An arginine stands on a helix at the heart of this binding site, with a glutamate and another arginine about a turn away. The target is a ribosomal protein eL8/eL30/eS12/Gadd45 domain-containing protein from Alicyclobacillaceae, and the binder is an antibody Fv.

Target sequence: MYQRVKKQQRRTVGTSSTLRAIERDRISEVYIARDVDRHVLNPVIAICKEKGVKINWVDCQGALGAACGMKLATSTVGFLRDDV

Starting design: VH: EVQLVESGGGLVQPGGSLRLSCAASGFTITTYRMHWVRQAPGKGLEWVASILARYGFTSYADSVKGRFTISADTSKNTAYLQMNSLRAEDTAVYYCARGRHSALVPRGDGTGMDYWGQGTLVTVSS VL: DIQMTQSPSSLSASVGDRVTITCRASQSVLDDLAWYQQKPGKAPKLLIYSATKLQSGVPSRFSGSRSGTDFTLTISSLQPEDFATYYCQQDFGDYTFGQGTKVEIK

Backbone model:
Amino acid sequence: MYQRVKKQQRRTVGTSSTLRAIERDRISEVYIARDVDRHVLNPVIAICKEKGVKINWVDCQGALGAACGMKLATSTVGFLRDDV
Amino acid sequence: EVQLVESGGGLVQPGGSLRLSCAASGFTITTYRMHWVRQAPGKGLEWVASILARYGFTSYADSVKGRFTISADTSKNTAYLQMNSLRAEDTAVYYCARGRHSALVPRGDGTGMDYWGQGTLVTVSS
Amino acid sequence: DIQMTQSPSSLSASVGDRVTITCRASQSVLDDLAWYQQKPGKAPKLLIYSATKLQSGVPSRFSGSRSGTDFTLTISSLQPEDFATYYCQQDFGDYTFGQGTKVEIK
């Protein structure tokens, strides 16, 4: 799970930039941390399902941030489509 | 024809509240990002807040987070900016703007804000 | 957060001159950059979207280009109606505007 995140350089990091890229149909799949408030997650899940974006769940924000080489936690990472 | 009309500006004391309205016509706001952008007298443009009503997404500039709330009433095709705890530095012309991309159009129509209202003046002064 | 550094802050030019305004993003924003024109007392007007694409109704003397994180607005032959302040704006992460460039007639 985290190995694919570590290897992927064509990505968005953070909820705001990832959501905006999903809106524009630039994202093939996302990684979302489970330790985020469900109220915050539900709208993200809805747009992913409507746009056909695969959701990969990971355990926590700290591990997801570390997989991206970040010092801070991140709740959401998006993989850009090859054709963008 | 796409039009955006702001209203609700005026004079208010520091610590006060004001609600701005942006009435849209010629399109349905539900699937477009709607923005509030302000401009203090003699200064540049500053983004304030955005909403994409279809998914309930909102975002705010750090300068207004916790004090301002953006919302939409899709039955009235109107966006709102509720401004609380107003400060002198919030004095500006407030513009409503539409993001160019519709969430329903695959692969997007691009970036930028393609339609703007004429603005409504908010003055925060004793 | 993404910062947009716009330069110059002002310039003076004559009708017919080629004018170039630049913006630098503090990180990659892909092509998610727009250029606006604003005349005194008026709302901004979108000129260029997606870094290089001309908005409908905008004269072809306006063009945009991108090189990495550096973005350029060019007016190929300045006209009297082009006196205005010009802003860049990214909308990749949030919606950050540059500080503006005031274009004045010499």

All structures and binding effects here are computed, and none has been tested experimentally. Numbering runs sequentially along each chain.

That central arginine is target R20, which initially meets the light-chain CDR3 loop. Light-chain aspartates pair with target R24 and R26, while the heavy chain covers target E23 and a patch formed by L19, P43, I47 and E50.

## Design 1: heavy-chain R54K

With heavy-chain R54K, the binder is predicted to hold the target about as firmly as before. Lysine keeps the salt bridge from this CDR2 position to target E50, suggesting that either positive side chain serves. The starting design remains the running best.

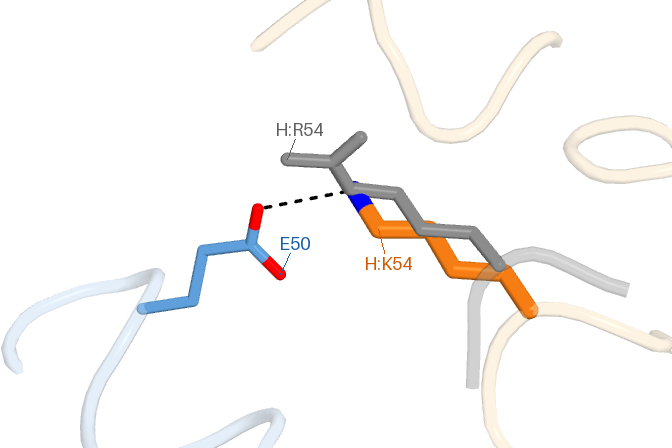
Heavy-chain R54K beside target E50, with the old side chain gray, the new one orange and the target residue blue. In every panel, a dashed line is a polar contact in that particular model; a bond that most other predictions lack is treated as absent in the text.

## Design 2: light-chain L30F

In the model, light-chain L30F renders the binder far less sticky toward the target. The CDR1 leucine only grazes target R26, and the phenylalanine variant cannot be placed reliably. The ring may be too bulky, but the contacts do not explain so large a loss. Leucine stays.

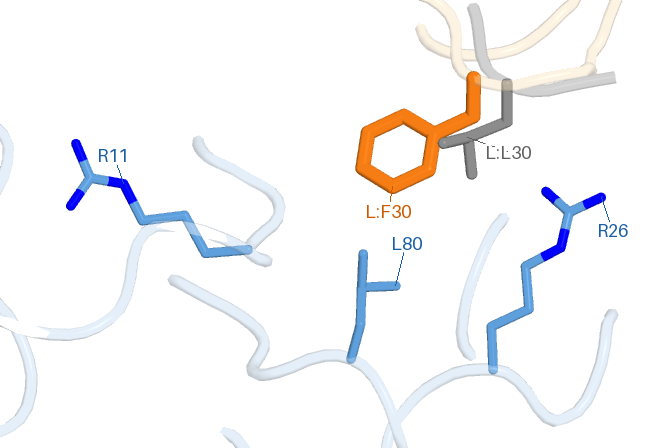
Light-chain L30F with target R11, R26 and L80.

## Design 3: heavy-chain L52N

For the heavy-chain L52N mutant, predicted binding is greatly diminished. This CDR2 leucine rests against target E23, and with asparagine no dependable complex emerges. A polar amide may be a poor substitute for that nonpolar packing surface. The change is dropped.

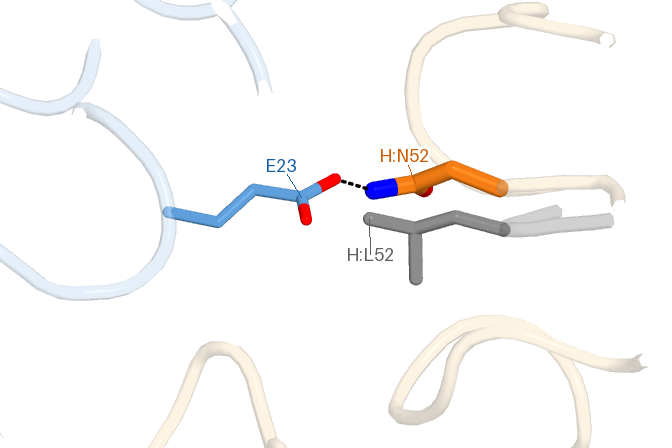
Heavy-chain L52N beside target E23.

## Design 4: heavy-chain R107L

As long as heavy-chain R107L is included, the binder is expected to underperform the running best. The CDR3 arginine forms a salt bridge with target D83 and a backbone hydrogen bond to D25, though it also lies near the target's positive R81. The variant's pose is uncertain, but leucine cannot form a salt bridge, which may account for the loss. Arginine stays.

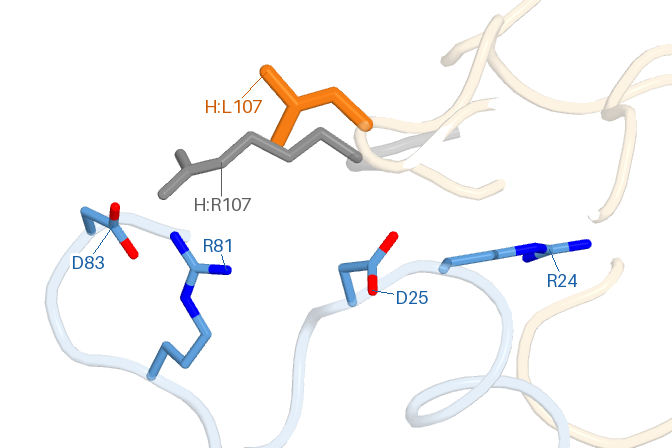
Heavy-chain R107L with target R24, D25, R81 and D83.

## Design 5: heavy-chain R33G/L52V/P106R

With heavy-chain R33G/L52V/P106R, the binder is predicted to hold the target far less firmly. Beforehand, heavy-chain R33 in CDR1 pairs with target E23, heavy-chain L52 packs against the same glutamate, and heavy-chain P106 in CDR3 brushes target D25. The variant has no trustworthy pose, and no single change can be blamed. All are dropped.

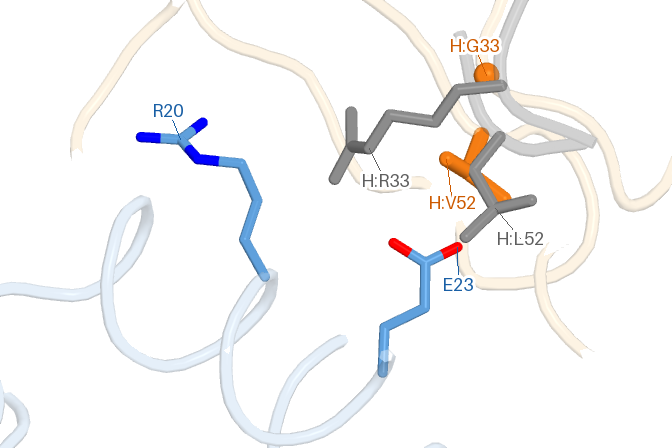
Heavy-chain R33G/L52V with target R20 and E23.

## Design 6: light-chain F92L/G93H/Y95F

Light-chain F92L/G93H/Y95F renders the modeled binder much less sticky. In the running best, all three CDR3 residues hydrogen-bond to target R20, the first two through the backbone. Light-chain F92 also packs against target T12, and light-chain G93 bonds to target S16. The new binding geometry is unresolved. Losing the tyrosine hydroxyl or the glycine's flexibility could disturb the fit around target R20, but these effects cannot be separated. The set is discarded.

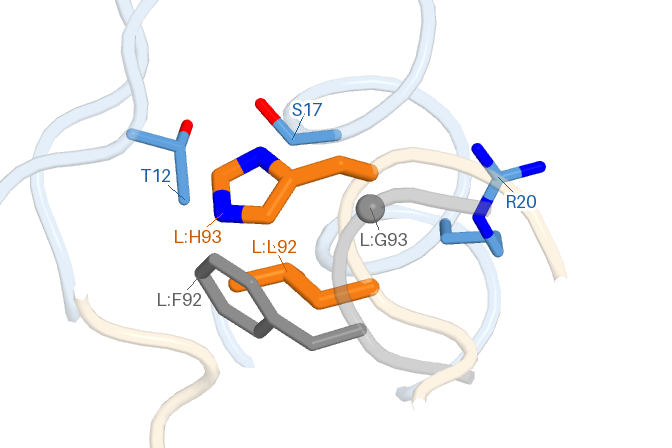
Light-chain F92L/G93H with target T12, S17 and R20.

## Design 7: heavy-chain R33S

For the heavy-chain R33S mutant, computed binding is roughly preserved. Arginine pairs with target E23 but sits close to the like-charged target R20. Serine makes no lasting contact, while heavy-chain T111 gains packing against target R24. The arginine's attraction and repulsion may nearly cancel, making it cheap to remove. The running best is unchanged.

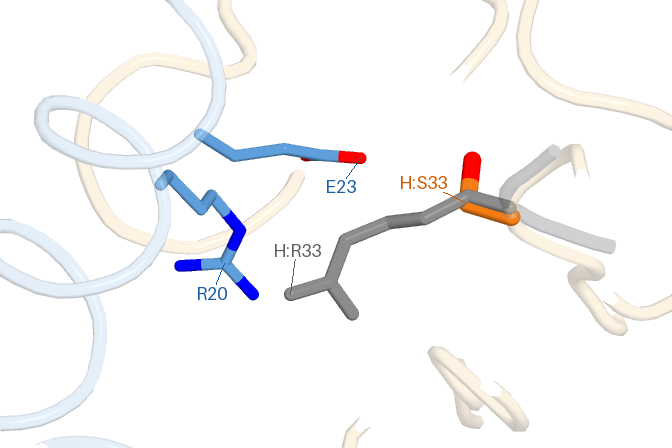
Heavy-chain R33S with target R20 and E23.

## Design 8: heavy-chain A103S

As long as it carries heavy-chain A103S, the binder is expected to outbind the running best. This CDR3 position loses its backbone hydrogen bond to target K51, and serine finds no stable partner. Elsewhere, light-chain L30 gains packing against target L80. The pose may shift, but the local contacts do not explain the gain. This design becomes the running best.

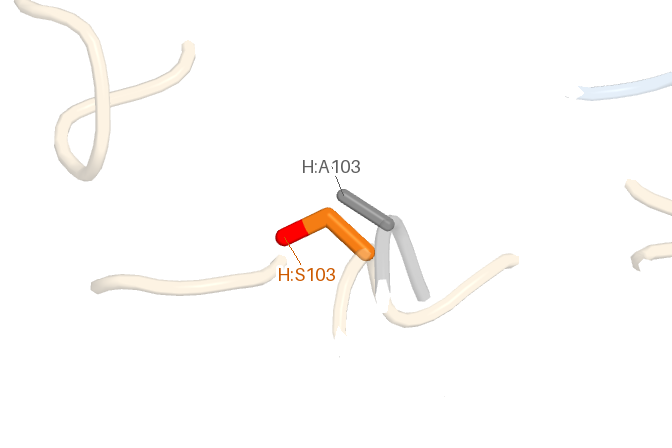
Heavy-chain A103S, with the old binder laid onto the new pose and no target residue near enough to draw.

## Design 9: heavy-chain R33W/P106K/G110N

With heavy-chain R33W/P106K/G110N, the binder is predicted to hold the target more firmly. Tryptophan lies against target L19, R20 and E23, replacing the salt bridge to E23 with a hydrogen bond and removing the charge conflict with R20. Heavy-chain G110 in CDR3 offers only a backbone hydrogen bond to target R24, whereas asparagine bonds to both E23 and R24 and packs against the latter. Heavy-chain position 106 trades a backbone bond to target K51, present in the running best, for a glancing contact with D25.

Light-chain D94 also gains hydrogen bonds to target S16 and R20, while light-chain L30 leaves target L80. Neutral hydrogen-bonding groups plausibly suit this helix of mixed charges, though this design alone credits no single change. All three are carried forward.

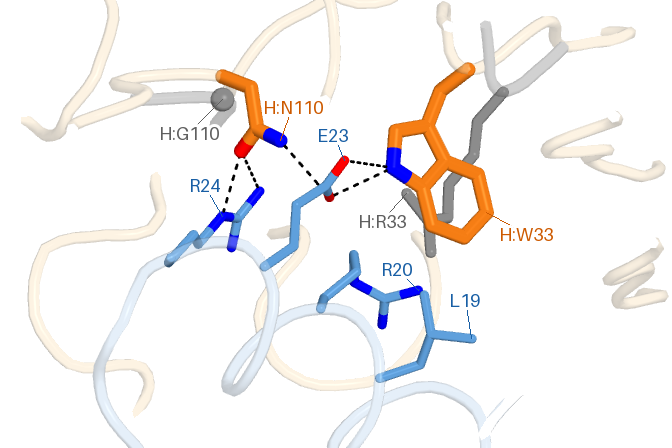
Heavy-chain R33W/G110N with target L19, R20, E23 and R24.

## Design 10: heavy-chain Y55M/F57Y, light-chain D94Y

Heavy-chain Y55M/F57Y together with light-chain D94Y renders the binder far less sticky in the model. Heavy-chain Y55 in CDR2 spans target P43, A46, I47 and E50 and hydrogen-bonds to E50; methionine retains only P43. At heavy-chain position 57, tyrosine keeps target T15 and L19 but loses S16 and P43. The light-chain change removes a hydrogen bond to target S16.

New light-chain packing against target L80 and V84 apparently cannot offset the thinner coverage of the helices. Each change's share is unknown, and none is kept.

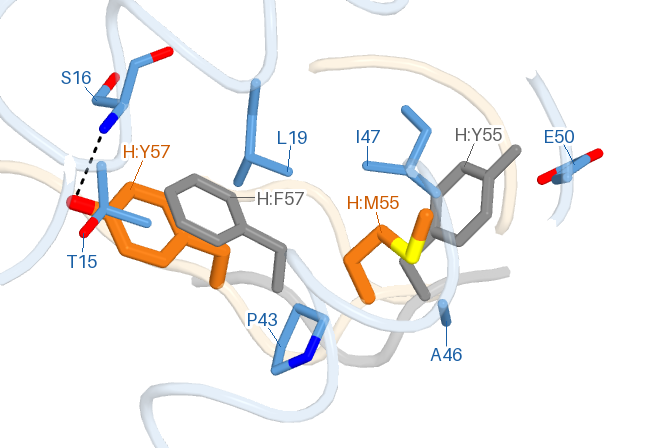
Heavy-chain Y55M/F57Y with target T15, S16, L19, P43, A46, I47 and E50.

## Design 11: light-chain G93N

For the light-chain G93N mutant, predicted binding is enhanced. Glycine now only skims target S17 and R20, whereas asparagine supplies a side chain that packs against S17. Filling that space beside a small polar residue seems to outweigh the loss of the backbone bond between light-chain D94 and target R20. The change joins the running best.

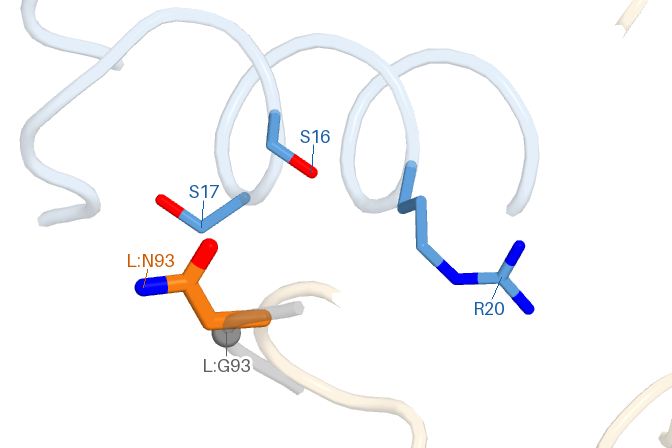
Light-chain G93N with target S16, S17 and R20.

## Design 12: heavy-chain W33R

As long as heavy-chain W33R is included, the binder is expected to fall behind the running best. Arginine restores the salt bridge to target E23, but loses target L19 and again puts a positive charge beside target R20. Other contacts shift in both directions. This reversion isolates the position and supports a benefit from tryptophan itself, probably through broad packing without repulsion. Tryptophan stays.

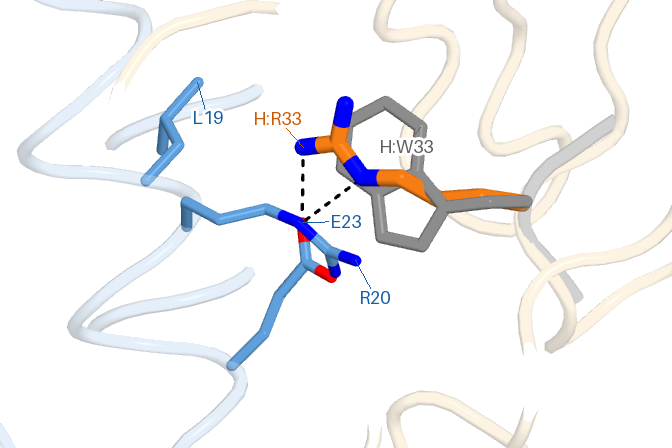
Heavy-chain W33R with target L19, R20 and E23.

## Design 13: light-chain F92T

With light-chain F92T, the binder is predicted to grip the target more firmly. Both side chains make only marginal contact with target S17, R20 and R24, and phenylalanine also brushes T12 and R26. Heavy-chain N110 gains a backbone hydrogen bond to target R20, and light-chain D32 gains packing against target R24, while light-chain Y95 loses its bond and packing with target R20. Removing an underused ring may let neighboring loops settle. The change is carried forward.

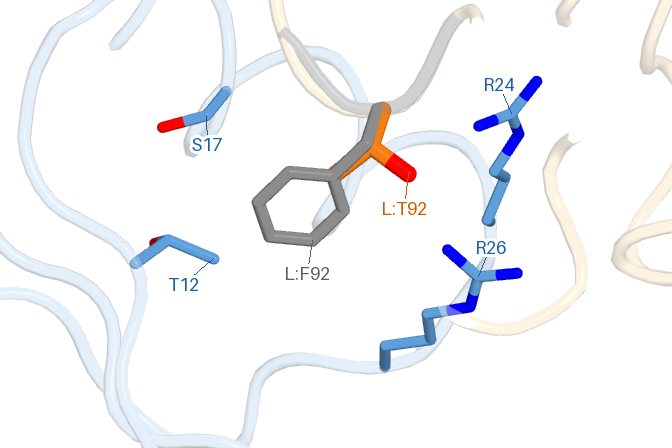
Light-chain F92T with target T12, S17, R24 and R26.

## Design 14: heavy-chain F57T

Heavy-chain F57T renders the modeled binder far less sticky. Phenylalanine covers target T15, S16, L19 and P43, while threonine reaches only L19. Heavy-chain Y55 picks up target L19 but loses packing against E50, and heavy-chain CDR3 gives up some contact with target R20 and E23. A short side chain appears unable to bridge the helices as the ring does. Phenylalanine stays.

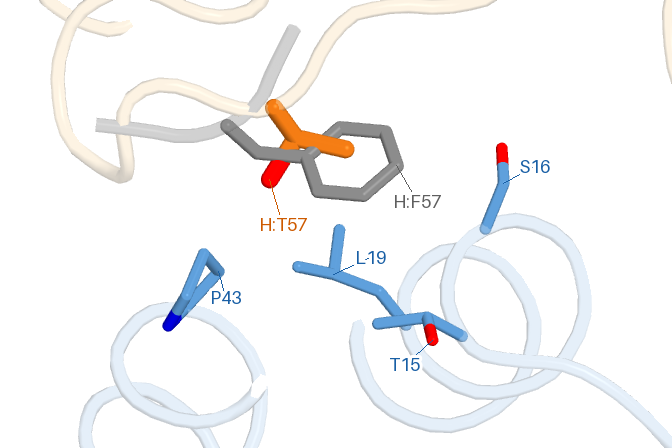
Heavy-chain F57T with target T15, S16, L19 and P43.

## Design 15: light-chain Y95W

For the light-chain Y95W mutant, computed binding is essentially preserved. Tyrosine by now scarcely reaches target R20; tryptophan packs against it, and heavy-chain T111 gains a hydrogen bond to target R24. The added contacts bring no clear advantage, and the change is not kept.

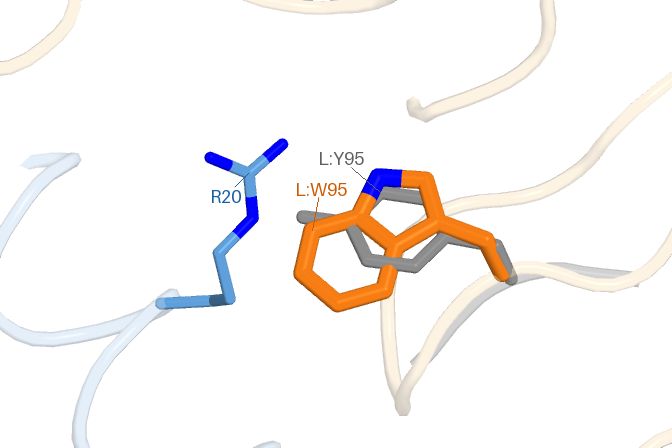
Light-chain Y95W beside target R20.

## What this target wants

The overall best is design 13, which carries heavy-chain R33W/A103S/P106K/G110N and light-chain F92T/G93N. It is predicted to bind far better than the start, and its interface is modeled with confidence.

Final design: VH: EVQLVESGGGLVQPGGSLRLSCAASGFTITTYWMHWVRQAPGKGLEWVASILARYGFTSYADSVKGRFTISADTSKNTAYLQMNSLRAEDTAVYYCARGRHSSLVKRGDNTGMDYWGQGTLVTVSS VL: DIQMTQSPSSLSASVGDRVTITCRASQSVLDDLAWYQQKPGKAPKLLIYSATKLQSGVPSRFSGSRSGTDFTLTISSLQPEDFATYYCQQDTNDYTFGQGTKVEIK

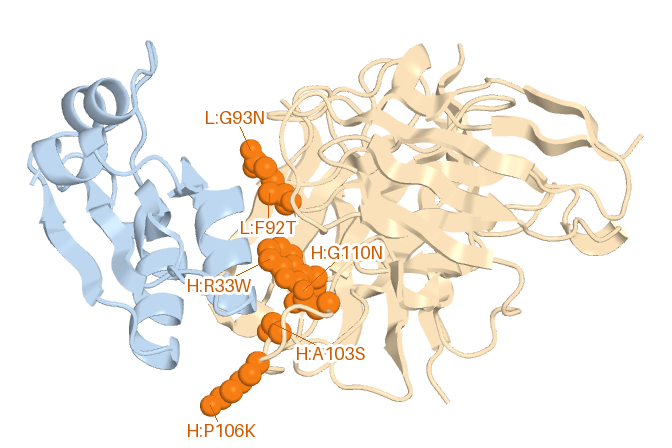
The whole final complex, with the target pale blue, the binder pale orange and side chains that differ from the start as orange spheres.

Around target R20, E23 and R24, the predictions favor a broad, neutral tryptophan at heavy-chain position 33. Heavy-chain N110 adds hydrogen bonds there, although its contribution is not isolated. Light-chain D32 and D91, never varied, supply negative partners for target R20, R24 and R26.

Across target L19, P43 and I47, the favored designs place aromatic rings at heavy-chain F57 and Y55, with the more direct evidence for F57. Either arginine or lysine at heavy-chain position 54 can pair with target E50. Compact polar residues are favored at heavy-chain S103 and at light-chain T92 and N93, beside the bond from light-chain D94 to target S16.

The predictions argue against shrinking heavy-chain F57 to threonine, restoring arginine at heavy-chain position 33, or introducing light-chain L30F, heavy-chain L52N or heavy-chain R107L. Those last three are tried only in the starting design and give uncertain poses, so the reasons to avoid them remain tentative.